Interviewer: The target is a TIGR00299 family protein from Caldicoprobacter: MKVIETNIDDMSGEFLGFLMELLLQHNALDVWYTPIYMKKNRPGVKVSVLCHPQDQEKLEDILLRETTTLGVRSYSAFRKTLQRQWIKVSTRYGYIRIKVAYGDGVFKAAPEYEDCRLASRTYGVSLREIYDEAMQEFSKLDIKLKVLESNV

The starting design is a 66-residue minibinder: RNLIEELRALLIEFIVKLQNGESEEELKKLADKIFEKVDANGDKEEAKELVKEVIKEIMEFVEKNR

Backbone model:
Amino acid sequence: MKVIETNIDDMSGEFLGFLMELLLQHNALDVWYTPIYMKKNRPGVKVSVLCHPQDQEKLEDILLRETTTLGVRSYSAFRKTLQRQWIKVSTRYGYIRIKVAYGDGVFKAAPEYEDCRLASRTYGVSLREIYDEAMQEFSKLDIKLKVLESNV
Amino acid sequence: RNLIEELRALLIEFIVKLQNGESEEELKKLADKIFEKVDANGDKEEAKELVKEVIKEIMEFVEKNR
């Protein structure tokens, strides 16, 4: 993956908002702004764009055209991510997907927010109560996996 | 440690494939892979029986949650 960056000290929030939309429309994976102080202690913004290498030239051209910058810089970025899977559990409030993330000695599980939100709205039950029941159902499965881990 | 993490990852994949209605042939391939990992790393009779029981419980869990 690539990160493209430039520092800007003379654009309003309106132009920065438009720039973000334009970059995302042209396949930027992410766009963010970092408040910075530039030389002579002038306040500015660092514009950062995450993209695939094949989109880099196009996104650089957009930055050069749509901002006051005279140049952009880039670097390669490498991402370490957990494996992710969805395990469905049945609750009194319907099916809730459990997002399971794992790798490198880490294991995490949490209910999918959107499933819980919809169930909360449908049944008039607090988000917390739905979250807790979904995790309780998941724990029945997780206990079985842990027994295997302890005895292998 | 690597065995534990590898087995968990394979069992999670098995759960996901079973829930998604994948073919018995694909599920069997994955189960065979799980048993191969167990065979490679220890006392295969006791560990094999535990893996069989865990797989059985997974299948019951998925069926109950259909």

Where do they meet?

Designer: The binder's first and third helices lie against a target helix bearing Leu141, Leu145 and Leu148, and against strands bearing Gln85, Ile87 and Tyr102. Every structure and binding effect here is a computational prediction, not a measurement.

Interviewer: Each candidate alters the parent sequence, the best design so far. Should phenylalanine 61 to histidine with arginine 66 to glutamate be avoided?

Designer: Not necessarily; it's predicted to be neutral. His61 keeps phenylalanine's contact with target Leu141 and adds Lys140 and Lys144. But Glu66 loses a backbone hydrogen bond to target Tyr95, and the salt bridge from binder Glu57 to Lys144 goes. Gains and losses may cancel, and the parent sequence stays.

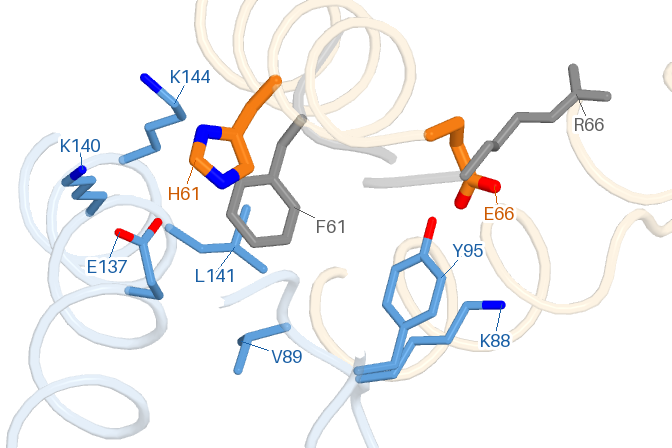
Phenylalanine 61 to histidine and arginine 66 to glutamate near target Tyr95 and Leu141, with old side chains gray, new ones orange and target residues blue. Dashes in these pictures mark polar contacts in a single prediction; the text goes by what most predictions agree on, which may be fewer bonds.

Interviewer: Could glutamate 5 to arginine with phenylalanine 61 to leucine give a tighter hold?

Designer: No, the modelled hold is looser. Arg5 rests against target Gly105 without glutamate's hydrogen bond to its backbone. Leu61 still meets Leu141, but binder Asn65 loses its bond to target Ser90's backbone. Either replacement could be responsible.

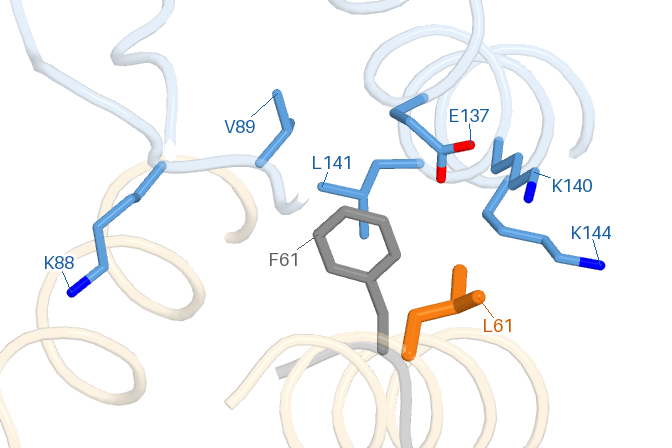
Phenylalanine 61 to leucine near target Leu141 and Lys144.

Interviewer: Is the candidate with leucine 7 to valine and leucine 11 to aspartate predicted to bind more strongly?

Designer: No, far more weakly, with no reliable placement on the target. Leu7 only grazes target Val152, whereas Leu11 sits against Leu145. Burying a charge there is the likelier problem, though the replacements aren't separated.

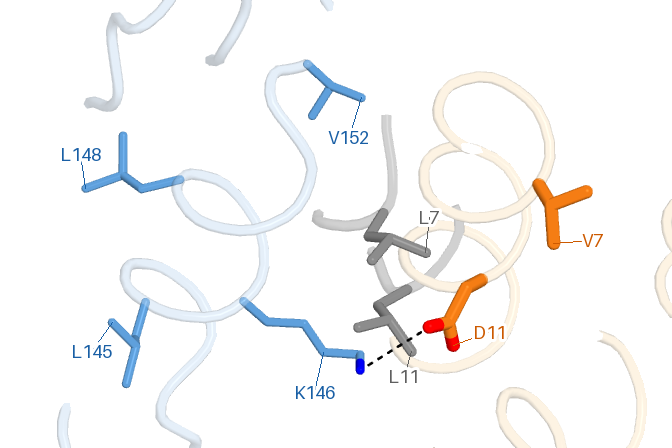
Leucine 7 to valine and leucine 11 to aspartate near target Leu145, Leu148 and Val152.

Interviewer: Tell me plainly whether glutamate 5 to tyrosine with arginine 8 to tyrosine helps or harms.

Designer: Neither, really, in the prediction. Tyr5 loses the hydrogen bond to target Gly105. Tyr8 keeps arginine's contact with Phe107 and trades the Glu149 salt bridge for hydrogen bonds to Glu149 and the Leu145 backbone, which may compensate.

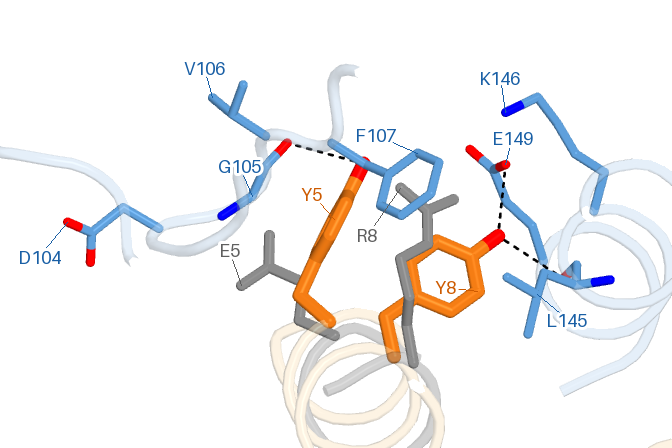
Glutamate 5 to tyrosine and arginine 8 to tyrosine near target Gly105, Phe107 and Glu149.

Interviewer: State whether valine 16 to isoleucine with phenylalanine 61 to proline is favourable.

Designer: Strongly unfavourable, as computed; the complex no longer has a dependable arrangement. In the parent sequence, Val16 meets target Gln85 and Phe61 meets Leu141. I suspect proline, which disrupts helices, but can't clear the isoleucine.

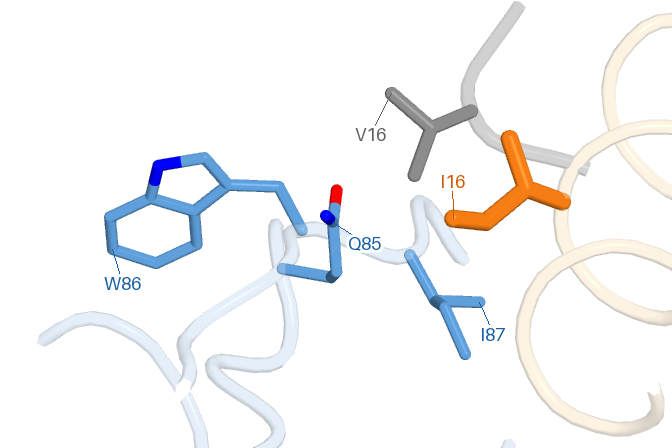
Valine 16 to isoleucine near target Gln85 and Ile87.

Interviewer: In which direction does leucine 50 to serine push binding?

Designer: Nowhere; predicted binding stays put. Leu50, in the third helix, lies against target Leu148 and Asn151. Serine gives up that packing but hydrogen-bonds to Asn151. The parent sequence is still the starting design.

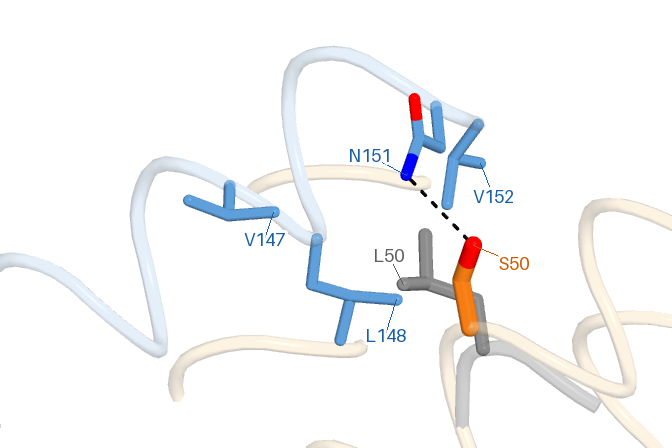
Leucine 50 to serine near target Leu148 and Asn151.

Interviewer: Should leucine 3 to phenylalanine with glutamate 25 to glycine be avoided?

Designer: No, it boosts predicted binding, and both enter the parent sequence. Phe3 meets target Val152 as leucine does, perhaps covering it better, and binder Arg8 gains packing against Glu149. Position 25, in the second helix, has no lasting target contact either way, but I can't divide the credit.

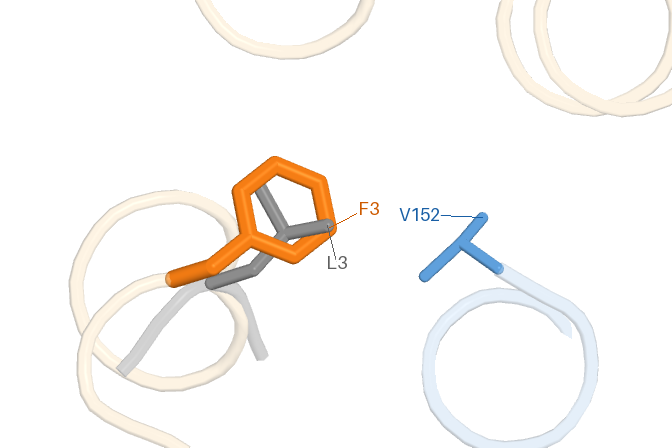
Leucine 3 to phenylalanine beside target Val152.

Interviewer: On this parent sequence, could leucine 50 to serine tighten the hold?

Designer: No, the expected hold stays similar. This time serine only brushes target Leu148 and Asn151, without the hydrogen bond. That suggests leucine's packing here is dispensable.

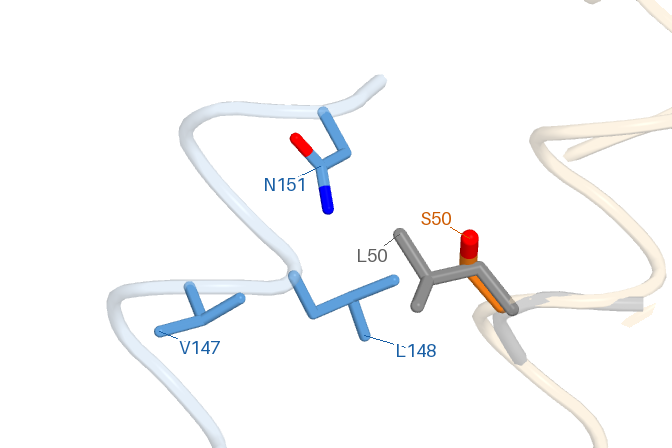
Leucine 50 to serine beside target Val147, Leu148 and Asn151.

Interviewer: Is alanine 47 to isoleucine with arginine 66 to lysine predicted to bind more strongly?

Designer: No, it appears comparable. Ala47 hardly reaches target Val152, while the larger isoleucine contacts both it and Asn151. At the binder's tip, Lys66 loses the backbone bond to Tyr95, possibly offsetting that. Neither is kept.

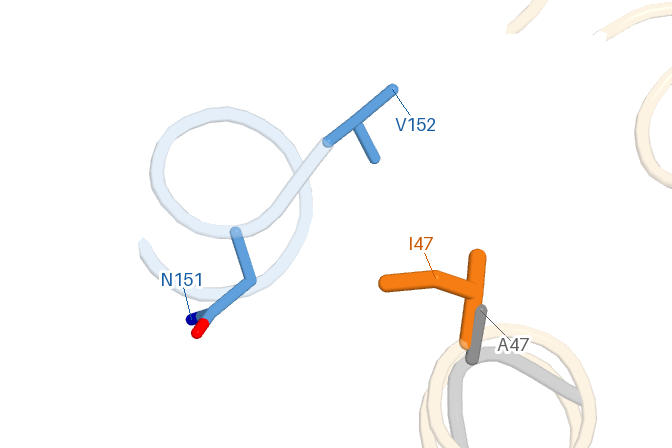
Alanine 47 to isoleucine near target Asn151 and Val152.

Interviewer: Does glutamine 19 to leucine with aspartate 43 to glutamate help or harm?

Designer: It harms predicted binding badly, leaving no trustworthy binding position. Gln19 lies against target Ile87 and Lys88 and hydrogen-bonds to the Lys88 backbone, which leucine's side chain cannot do. Asp43 is in a loop without steady target contact, so losing glutamine is the more plausible cause.

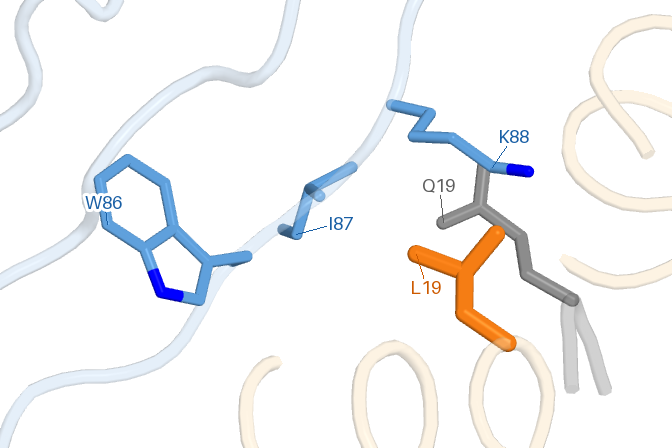
Glutamine 19 to leucine near target Ile87 and Lys88.

Interviewer: Is glutamate 5 to threonine favourable or unfavourable?

Designer: Unfavourable, by the prediction. Threonine scarcely reaches target Gly105, so the hydrogen bond goes, and binder Arg8 loses its packing on Glu149. This lone replacement suggests that the bond to the loop matters.

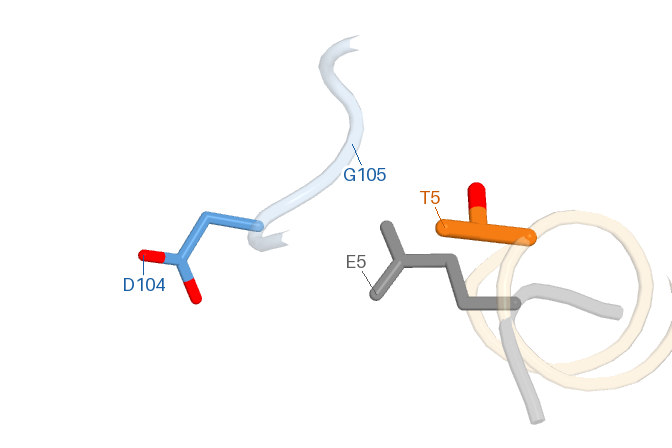
Glutamate 5 to threonine near target Asp104 and Gly105.

Interviewer: Which way does glutamate 5 to aspartate with lysine 44 to aspartate push binding?

Designer: Upward, as modelled, and both join the parent sequence. Asp5 bonds to the backbone of target Asp104 as well as Gly105. The shorter carboxylate may fit this loop better, despite Asp104's like charge and the loss of a salt bridge from binder Arg8 to target Asp142. Position 44 makes no steady target contact, though it could contribute indirectly.

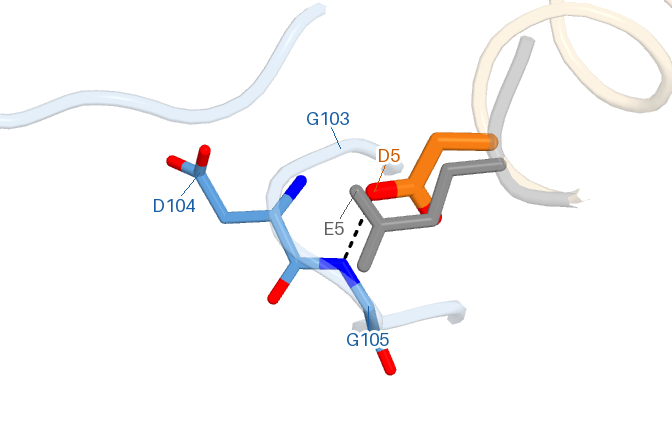
Glutamate 5 to aspartate beside target Gly103, Asp104 and Gly105.

Interviewer: Should phenylalanine 61 to tryptophan be avoided?

Designer: No, it improves predicted binding by itself and is carried forward. Phenylalanine contacts target Leu141; tryptophan also reaches Ile87, Val89, Glu137 and Lys140, and hydrogen-bonds to the Glu137 backbone. Its broad ring, with an NH donor, seems to fill the space between strand and helix. Binder Leu11 also gains contact with Leu148, and Ile15 and Ile58 with Leu145.

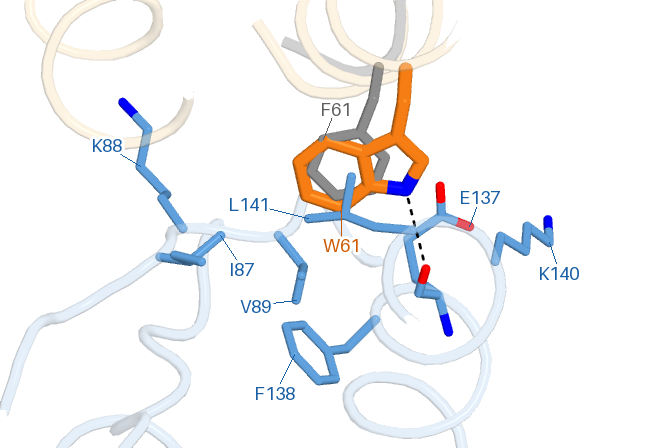
Phenylalanine 61 to tryptophan among target Ile87, Val89, Glu137 and Leu141.

Interviewer: Could valine 51 to threonine give a tighter hold?

Designer: No, the computed hold is similar. Valine rests on target Leu148, while threonine, similarly shaped but polar, only skims it. That contact seems to matter little, and the parent sequence stands.

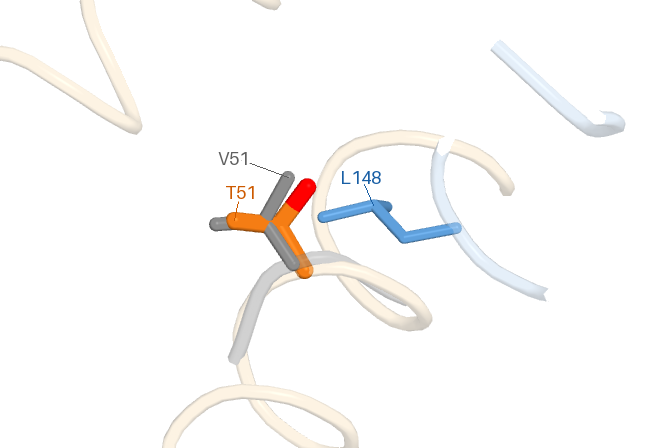
Valine 51 to threonine beside target Leu148.

Interviewer: Is isoleucine 4 to valine with isoleucine 58 to leucine predicted to bind more strongly?

Designer: No, it appears weaker. Val4 still meets target Glu149, and Leu58 keeps Leu145 while adding Leu141. However, binder Leu11 loses Leu148 and Ile15 loses Leu145. Altered side-chain shapes may unsettle the neighbouring packing, though I can't say which replacement does it.

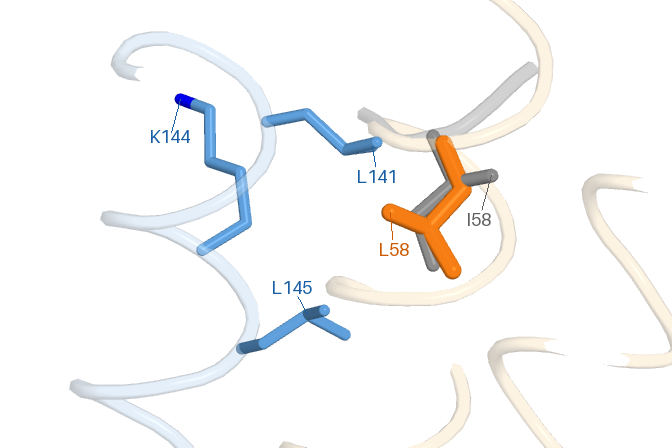
Isoleucine 58 to leucine near target Leu141 and Leu145.

Interviewer: Plainly, does isoleucine 4 to leucine with aspartate 32 to alanine help or harm?

Designer: Neither, according to the prediction. Leu4 lies against target Glu149 just as isoleucine does, and position 32, in the second helix, has no consistent target contact before or after. Neither is kept.

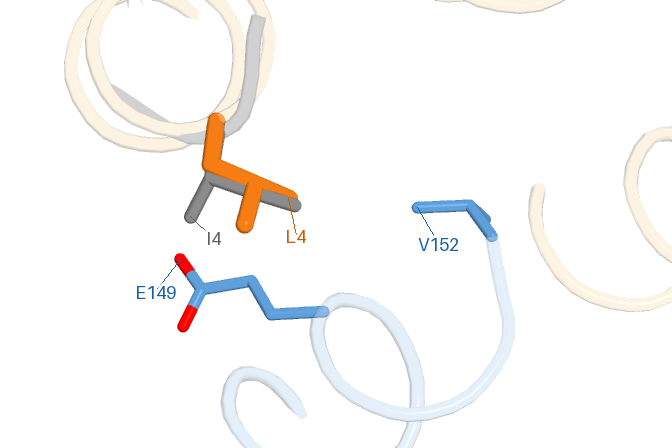
Isoleucine 4 to leucine near target Glu149 and Val152.

Interviewer: Which design comes out best?

Designer: The one combining leucine 3 to phenylalanine, glutamate 5 to aspartate, glutamate 25 to glycine, lysine 44 to aspartate and phenylalanine 61 to tryptophan. It's predicted to bind far better than the start, with a confidently modelled interface: RNFIDELRALLIEFIVKLQNGESEGELKKLADKIFEKVDANGDDEEAKELVKEVIKEIMEWVEKNR

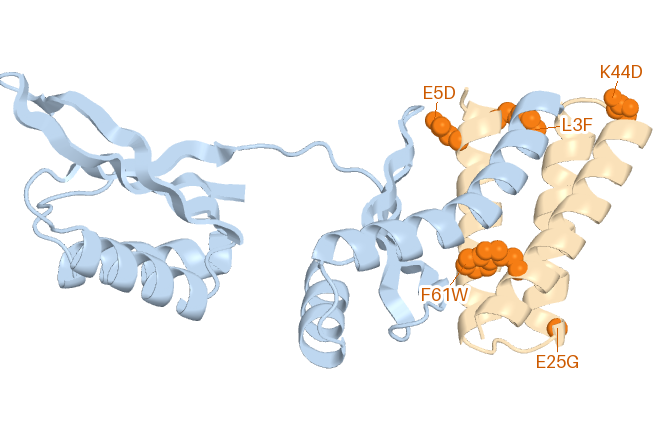
The whole final complex, with the target pale blue, the binder pale orange and side chains that differ from the start as orange spheres.

Interviewer: What does this target want from a binder?

Designer: The predictions favour a hydrophobic centre, with binder Leu11, Ile15 and Ile58 against the target's leucine-rich helix, and tryptophan at 61 bridging that helix and the neighbouring strand. Tryptophan is the one gain traced to a single replacement. Around the centre, they favour side chains that bond to target backbone: Asp5 to Asp104 and Gly105, and Gln19 to Lys88. Phe3 covers target Val152, and Arg8 pairs with Glu149, while binder positions 50 and 51 tolerate small polar residues.

They argue against threonine at 5 and, less certainly because these come in pairs, against arginine at 5, a charge at 11, leucine at 19, proline or leucine at 61, and valine at 4 with leucine at 58.